# Antibody Fv designs against ATP synthase subunit delta

The target is ATP synthase subunit delta from Pseudobacteroides, possibly a single domain of it.

Target sequence: MPLIDKRYAEALVEIADNANAIDEFQHELVEIIGIYKDQQDFRLFLNNPEVKIDTKKETLKSIFSKDLRPEILNFLLLLLDKDRIKHLPGINDEFIKLADIKRNTLNMTIISAAELDELQITKIKEKYGKLYSATSVKASVEIDQSLIGGVKVKIGDKVIDGSVKGRLESIKELLG

Starting Fv, numbered sequentially along each chain: VH: EVQLQQSGPELVKPGASVKMSCKASGYTITRAFIHWVKQKPGQGLEWIGYIQNYEDEIKYNEKFKGKATLTSDKSSSTAYMELSSLTSEDSAVYYCAREYLSVYWGQGTLVTVSA VL: DIVMTQSPATLSVTPGDRVSLSCRASQSVDNRLHWYRQKSHESPRLLIKYAFLLQSGIPSRFSGSGSGSDFTLSINSVEPEDVGVYYCQNLDSPPYTFGSGTKLEIK

All structures and outcomes here are computed predictions, not experimental measurements.

## 1. VH Tyr100 to Leu

VH Tyr100 to Leu leaves the Fv a far weaker predicted binder than the starting design. In CDR-H3, the tyrosine hydrogen-bonds to target Glu28 and packs against Glu28 and Asp67. The mutant has no reliable bound structure. Leucine is shorter and its side chain cannot donate a hydrogen bond, which probably suits these acidic neighbours poorly.

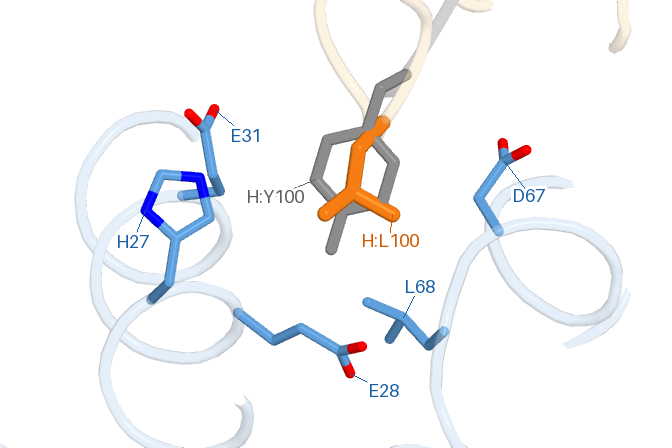
VH Tyr100 (gray) to Leu (orange), with target His27, Glu28, Glu31, Asp67 and Leu68 in blue. Only one of the repeated predictions is pictured each time, with dashes for its possible hydrogen bonds; a bond that most other predictions lack is treated as absent in the text.

## 2. VH Ile29 to His

In the VH Ile29 to His mutant, the predicted interaction is strengthened, making this the best design so far. Old and new side chains both rest against target His27 from CDR-H1, so the contacts do not explain the gain. A polar ring may simply suit a surface bordered by glutamates.

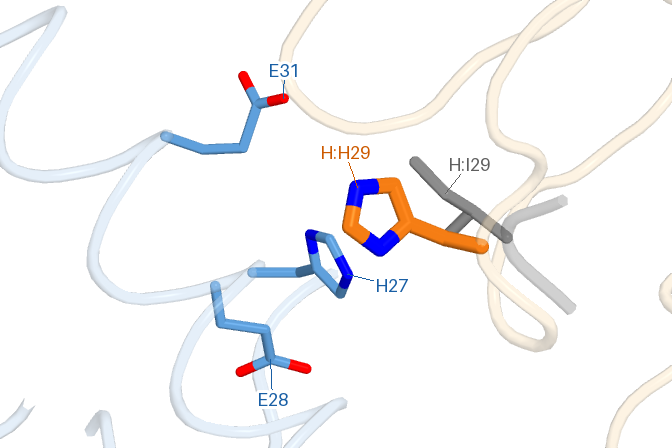
VH Ile29 to His, with target His27, Glu28 and Glu31.

## 3. VL Tyr50 to Val

VL Tyr50 to Val is expected to weaken binding, and tyrosine stays. This CDR-L2 residue packs on target Ile63 and hydrogen-bonds to its backbone. Valine keeps only the packing, and VL Arg32 also loses its bond to the backbone of target Ser62. A new salt bridge from VL Lys49 to target Asp67 apparently cannot compensate.

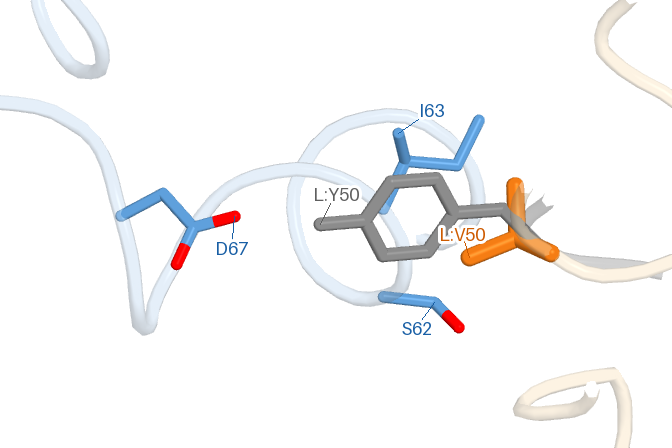
VL Tyr50 to Val, with target Ser62, Ile63 and Asp67.

## 4. VH Tyr27 to Ser, His29 to Tyr and Leu101 to His

Together, VH Tyr27 to Ser, His29 to Tyr and Leu101 to His seem to hurt predicted binding badly, and all are dropped. Beforehand, VH Tyr27 and His29 lean on target His27. VH Leu101 sits among target Glu31, Phe64, Asp67 and Leu68, its backbone bonded to Asp67. The mutant cannot be placed with confidence. A polar histidine may fit that partly greasy site poorly, but no swap can be singled out.

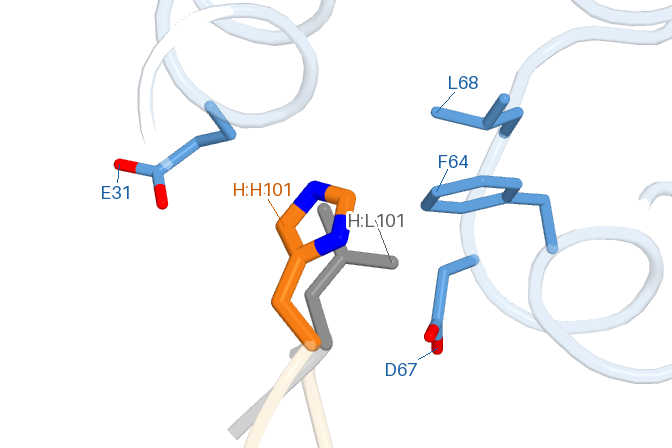
VH Leu101 to His, with target Glu31, Phe64, Asp67 and Leu68.

## 5. VL Leu53 to Phe

The model estimates that VL Leu53 to Phe sharply diminishes binding, so leucine stays. From CDR-L2 it nestles against target Ile35, Gln39, Phe42 and Ile63, whereas the mutant finds no convincing arrangement. Both side chains are hydrophobic, which suggests that the larger, rigid ring has the wrong shape for this patch.

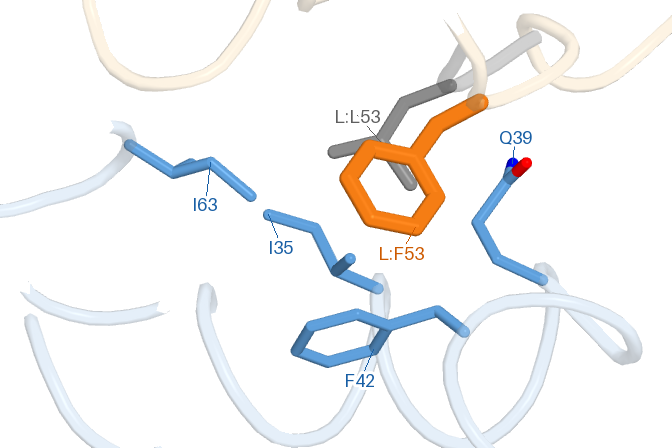
VL Leu53 to Phe, with target Ile35, Gln39, Phe42 and Ile63.

## 6. VH Tyr27 to Asn

Were the binder to take on VH Tyr27 to Asn, predicted binding would be about the same, and the swap is not kept. Tyrosine packs on target His27, while asparagine only grazes it. VH His29 picks up contact with target Glu24. The aromatic ring looks dispensable, perhaps because its neighbour makes up the difference.

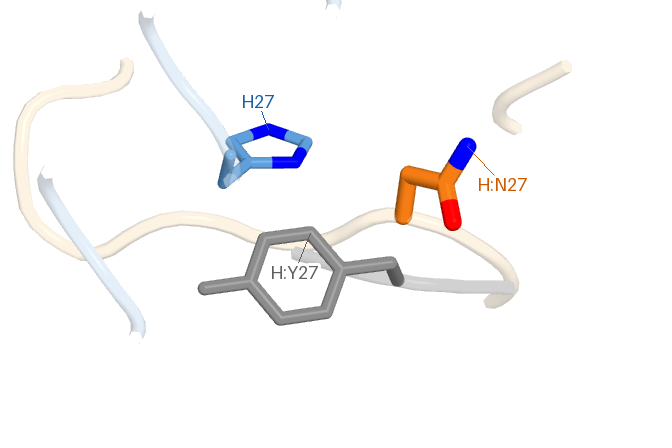
VH Tyr27 to Asn, with target His27.

## 7. VL Phe52 to Val

VL Phe52 to Val leaves a much weaker predicted binder than the best design so far. The CDR-L2 phenylalanine lies against target Phe42 and Thr59, and with valine the complex becomes uncertain. A short, branched side chain probably cannot cover the surface that the ring does.

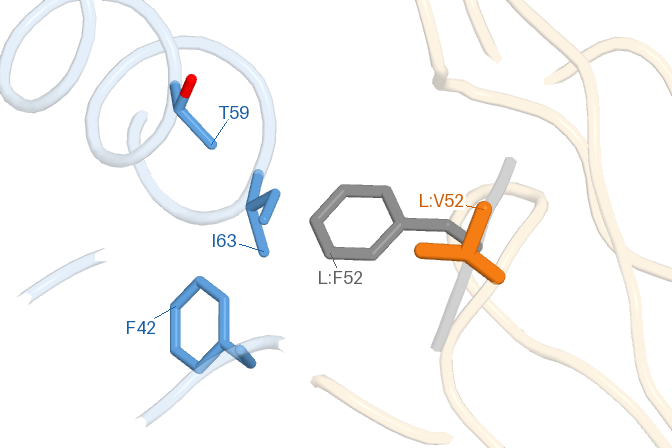
VL Phe52 to Val, with target Phe42, Thr59 and Ile63.

## 8. VH Glu99 to Pro, VL Asp30 to Asn and VL Leu53 to Thr

With VH Glu99 to Pro, VL Asp30 to Asn and VL Leu53 to Thr, the predicted interaction is greatly weakened, and none is retained. Originally, VH Glu99 forms a salt bridge with target Lys66, VL Asp30 brushes target Ser62, and VL Leu53 fills the patch around target Phe42 and Ile63. No dependable complex emerges. Proline could distort CDR-H3 and threonine could underfill the patch, but the effects cannot be separated.

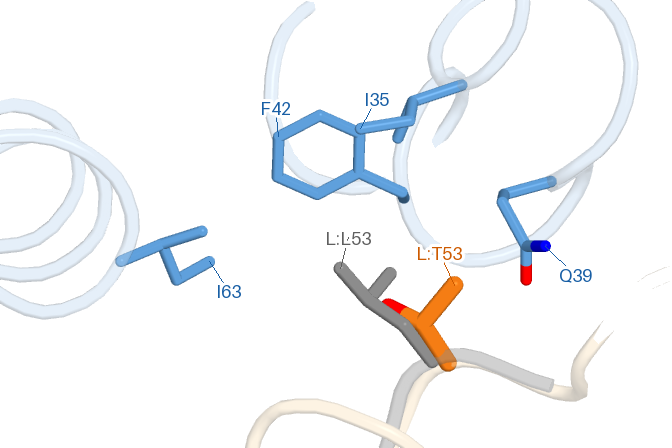
VL Leu53 to Thr, laid onto the earlier design's pose, with target Ile35, Gln39, Phe42 and Ile63.

## 9. VH Tyr27 to Asn, His29 to Arg and His35 to Gln

VH Tyr27 to Asn, His29 to Arg and His35 to Gln are jointly expected to leave binding much as it is, and are not adopted. Asparagine again only skims target His27, while arginine packs on it as histidine does. Glutamine gives up a faint touch on target Lys66, and the salt bridge from VH Glu99 to Lys66 disappears. This hints that the Lys66 contacts matter little.

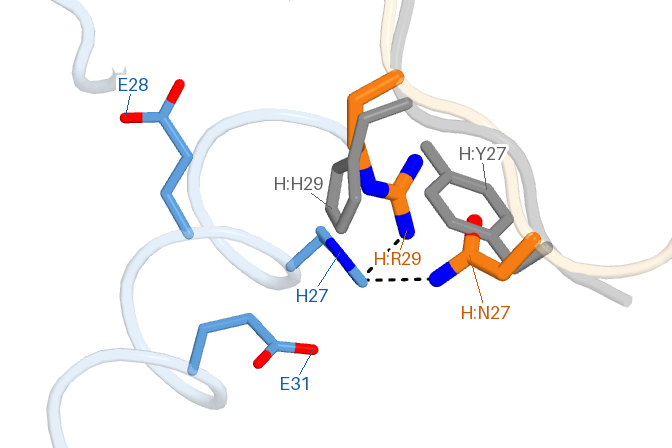
VH His29 to Arg and Tyr27 to Asn, with target His27, Glu28 and Glu31.

## 10. VH Tyr100 to Lys

VH Tyr100 to Lys looks roughly neutral for predicted binding, so the best design so far stands. Lysine replaces the hydrogen bond to target Glu28 with a salt bridge and packing. It also bonds to the backbone of target Asp67, where tyrosine packs. Set beside the leucine mutant, this suggests that reach and a hydrogen-bond donor matter more than aromaticity alone.

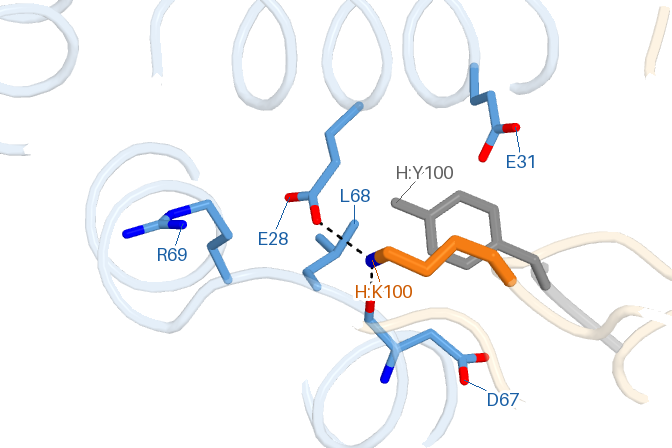
VH Tyr100 to Lys, with target Glu28, Glu31, Asp67, Leu68 and Arg69.

## 11. VH Glu99 to Gln

The model estimates that VH Glu99 to Gln hardly changes binding, and glutamate stays. It pairs with target Lys66 but also sits near the like-charged target Asp67, which glutamine merely brushes. Removing attraction and repulsion together may even out. Nearby, VH Tyr100 gains packing on target Glu31, and VL Arg32 replaces VH Phe33 against Lys66, bringing positive charges close.

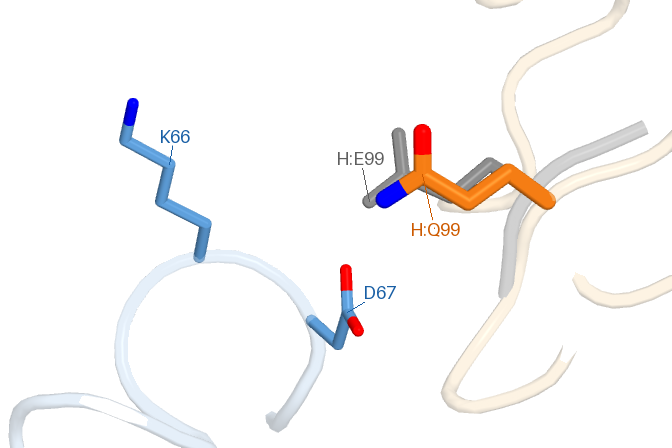
VH Glu99 to Gln, with target Lys66 and Asp67.

## 12. VH His35 to Val, VL Arg32 to Phe and VL Phe52 to Leu

Were the binder to take on VH His35 to Val, VL Arg32 to Phe and VL Phe52 to Leu, the predicted loss of binding would be large, so all are set aside. VH His35 scarcely reaches target Lys66, but VL Arg32 in CDR-L1 hydrogen-bonds to target Ser65 and the Ser62 backbone, and VL Phe52 packs on target Phe42 and Thr59. The mutant's placement is unresolved. Losing the arginine's donors or the ring at VL 52 could each contribute.

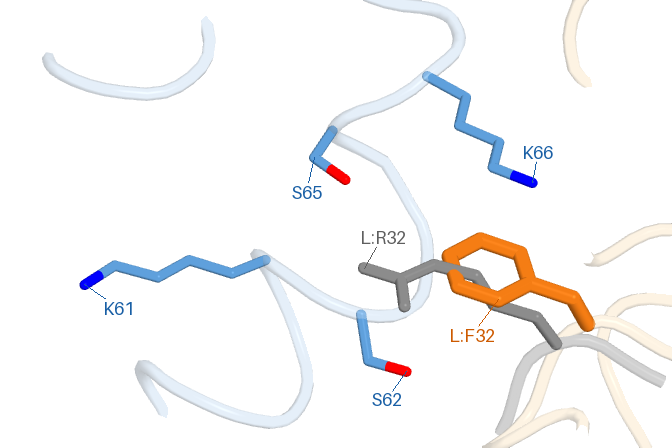
VL Arg32 to Phe, with target Lys61, Ser62, Ser65 and Lys66.

## 13. VH Arg31 to Leu

VH Arg31 to Leu leaves the Fv a far weaker predicted binder, and arginine stays. From CDR-H1 it forms salt bridges with target Glu24 and Glu28, and packs on target Arg69 despite their like charge. Leucine yields no trustworthy complex. A long, positive side chain probably complements this acidic surface in a way leucine cannot.

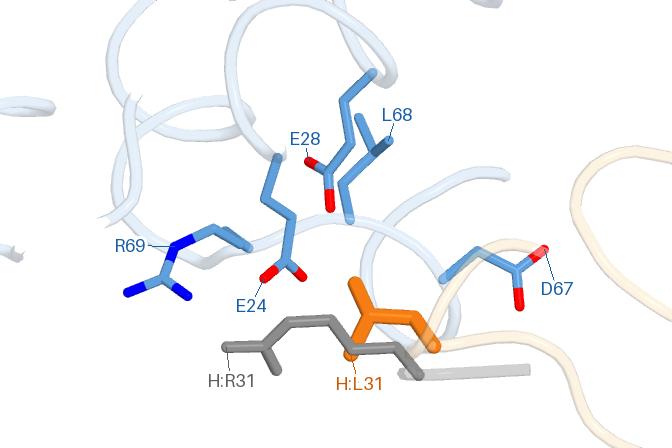
VH Arg31 to Leu, with target Glu24, Glu28, Asp67, Leu68 and Arg69.

## 14. VH Tyr100 to Trp

In the VH Tyr100 to Trp mutant, the predicted interaction is strengthened, giving a new best design so far. Tyrosine's hydrogen bond to target Glu28 goes, but tryptophan spreads across target His27, Glu28, Glu31 and Asp67 and bonds to the Asp67 backbone. VH His29 shifts from target His27 to hydrogen-bond with Glu24 and Glu28. The indole probably helps by combining a donor with a broader packing face.

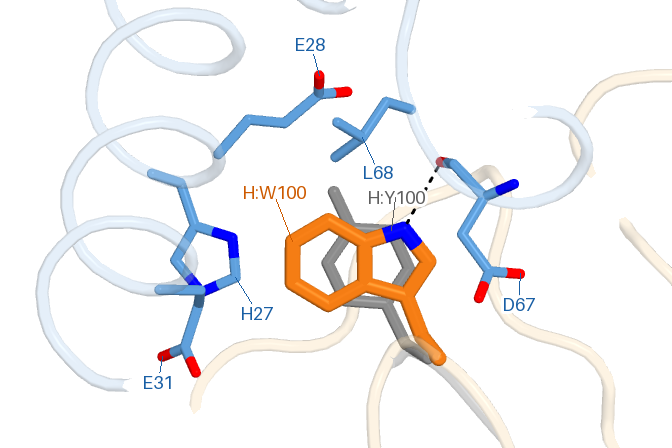
VH Tyr100 to Trp, with target His27, Glu28, Glu31, Asp67 and Leu68.

## 15. VH Phe33 to Thr, VL Asn31 to Leu and VL Tyr96 to His

VH Phe33 to Thr, VL Asn31 to Leu and VL Tyr96 to His are together expected to improve binding, and all are kept. VL 31 trades a backbone hydrogen bond to target Ser62 for packing on Thr59 and Ser62. VH 33 remains marginal beside target Lys66, and VL 96 loses its light touch there.

VL Asp30 now hydrogen-bonds to target Ser62, and VL Arg32 packs on it. VH Arg31 gains packing on target Asp67, while VH His29 loses its bond to target Glu24. Like-charge encounters of VH Arg31 with target Arg69 and VL Arg32 with target Lys66 vanish. Closer packing and less repulsion are plausible causes, though no single swap can be credited.

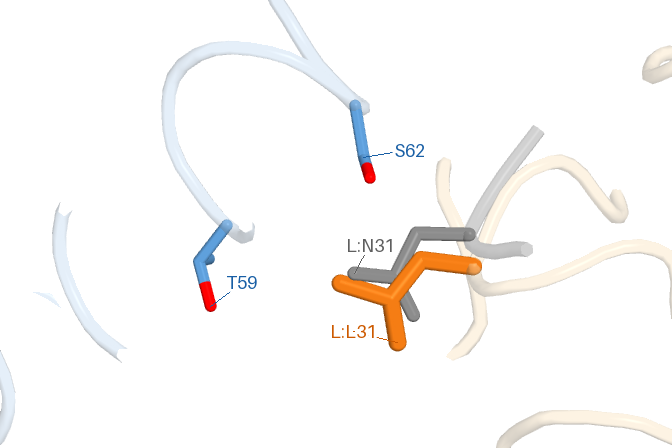
VL Asn31 to Leu, with target Thr59 and Ser62.

## The resulting design

The best design overall carries VH Ile29 to His, Phe33 to Thr and Tyr100 to Trp, plus VL Asn31 to Leu and Tyr96 to His. It is predicted to bind far better than the start, with a confidently modelled interface.

Final sequence: VH: EVQLQQSGPELVKPGASVKMSCKASGYTHTRATIHWVKQKPGQGLEWIGYIQNYEDEIKYNEKFKGKATLTSDKSSSTAYMELSSLTSEDSAVYYCAREWLSVYWGQGTLVTVSA VL: DIVMTQSPATLSVTPGDRVSLSCRASQSVDLRLHWYRQKSHESPRLLIKYAFLLQSGIPSRFSGSGSGSDFTLSINSVEPEDVGVYYCQNLDSPPHTFGSGTKLEIK

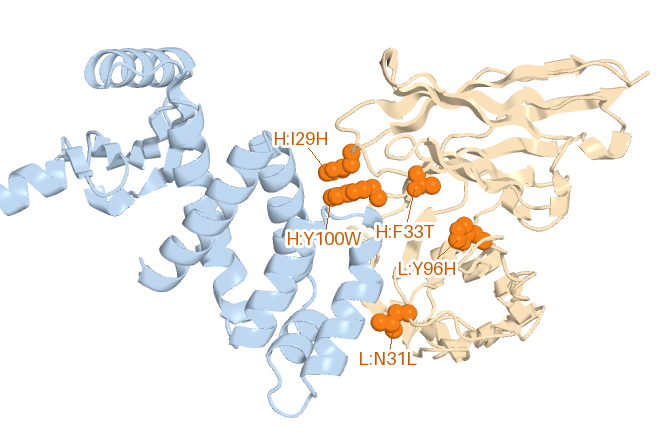
The final complex, with the target pale blue, the binder pale orange and side chains that differ from the start as orange spheres.

## What this target wants

On the acidic surface of target Glu24, Glu28, Glu31 and Asp67, the predictions favor long or broad side chains that can donate hydrogen bonds. At VH 100, tryptophan leads, with tyrosine and lysine behind it. Histidine is preferred to isoleucine at VH 29. Arginine is favored at VH 31, although the final model shows it packing on Asp67 rather than forming salt bridges. Avoid leucine at VH 31 and VH 100. VH Leu101 stays seated against target Phe64 and Leu68, but is never varied alone.

Around target Ile35, Phe42 and Ile63, the predictions favor the existing CDR-L2 shapes: VL Tyr50 with its bond to the Ile63 backbone, VL Phe52 and VL Leu53. Avoid valine at VL 50 or 52 and phenylalanine at VL 53. VL Asp30, Leu31 and Arg32 cover target Thr59 and Ser62, though their individual worth is untested. VH 27 and VH 99 look more forgiving, accepting asparagine and glutamine respectively with little predicted change.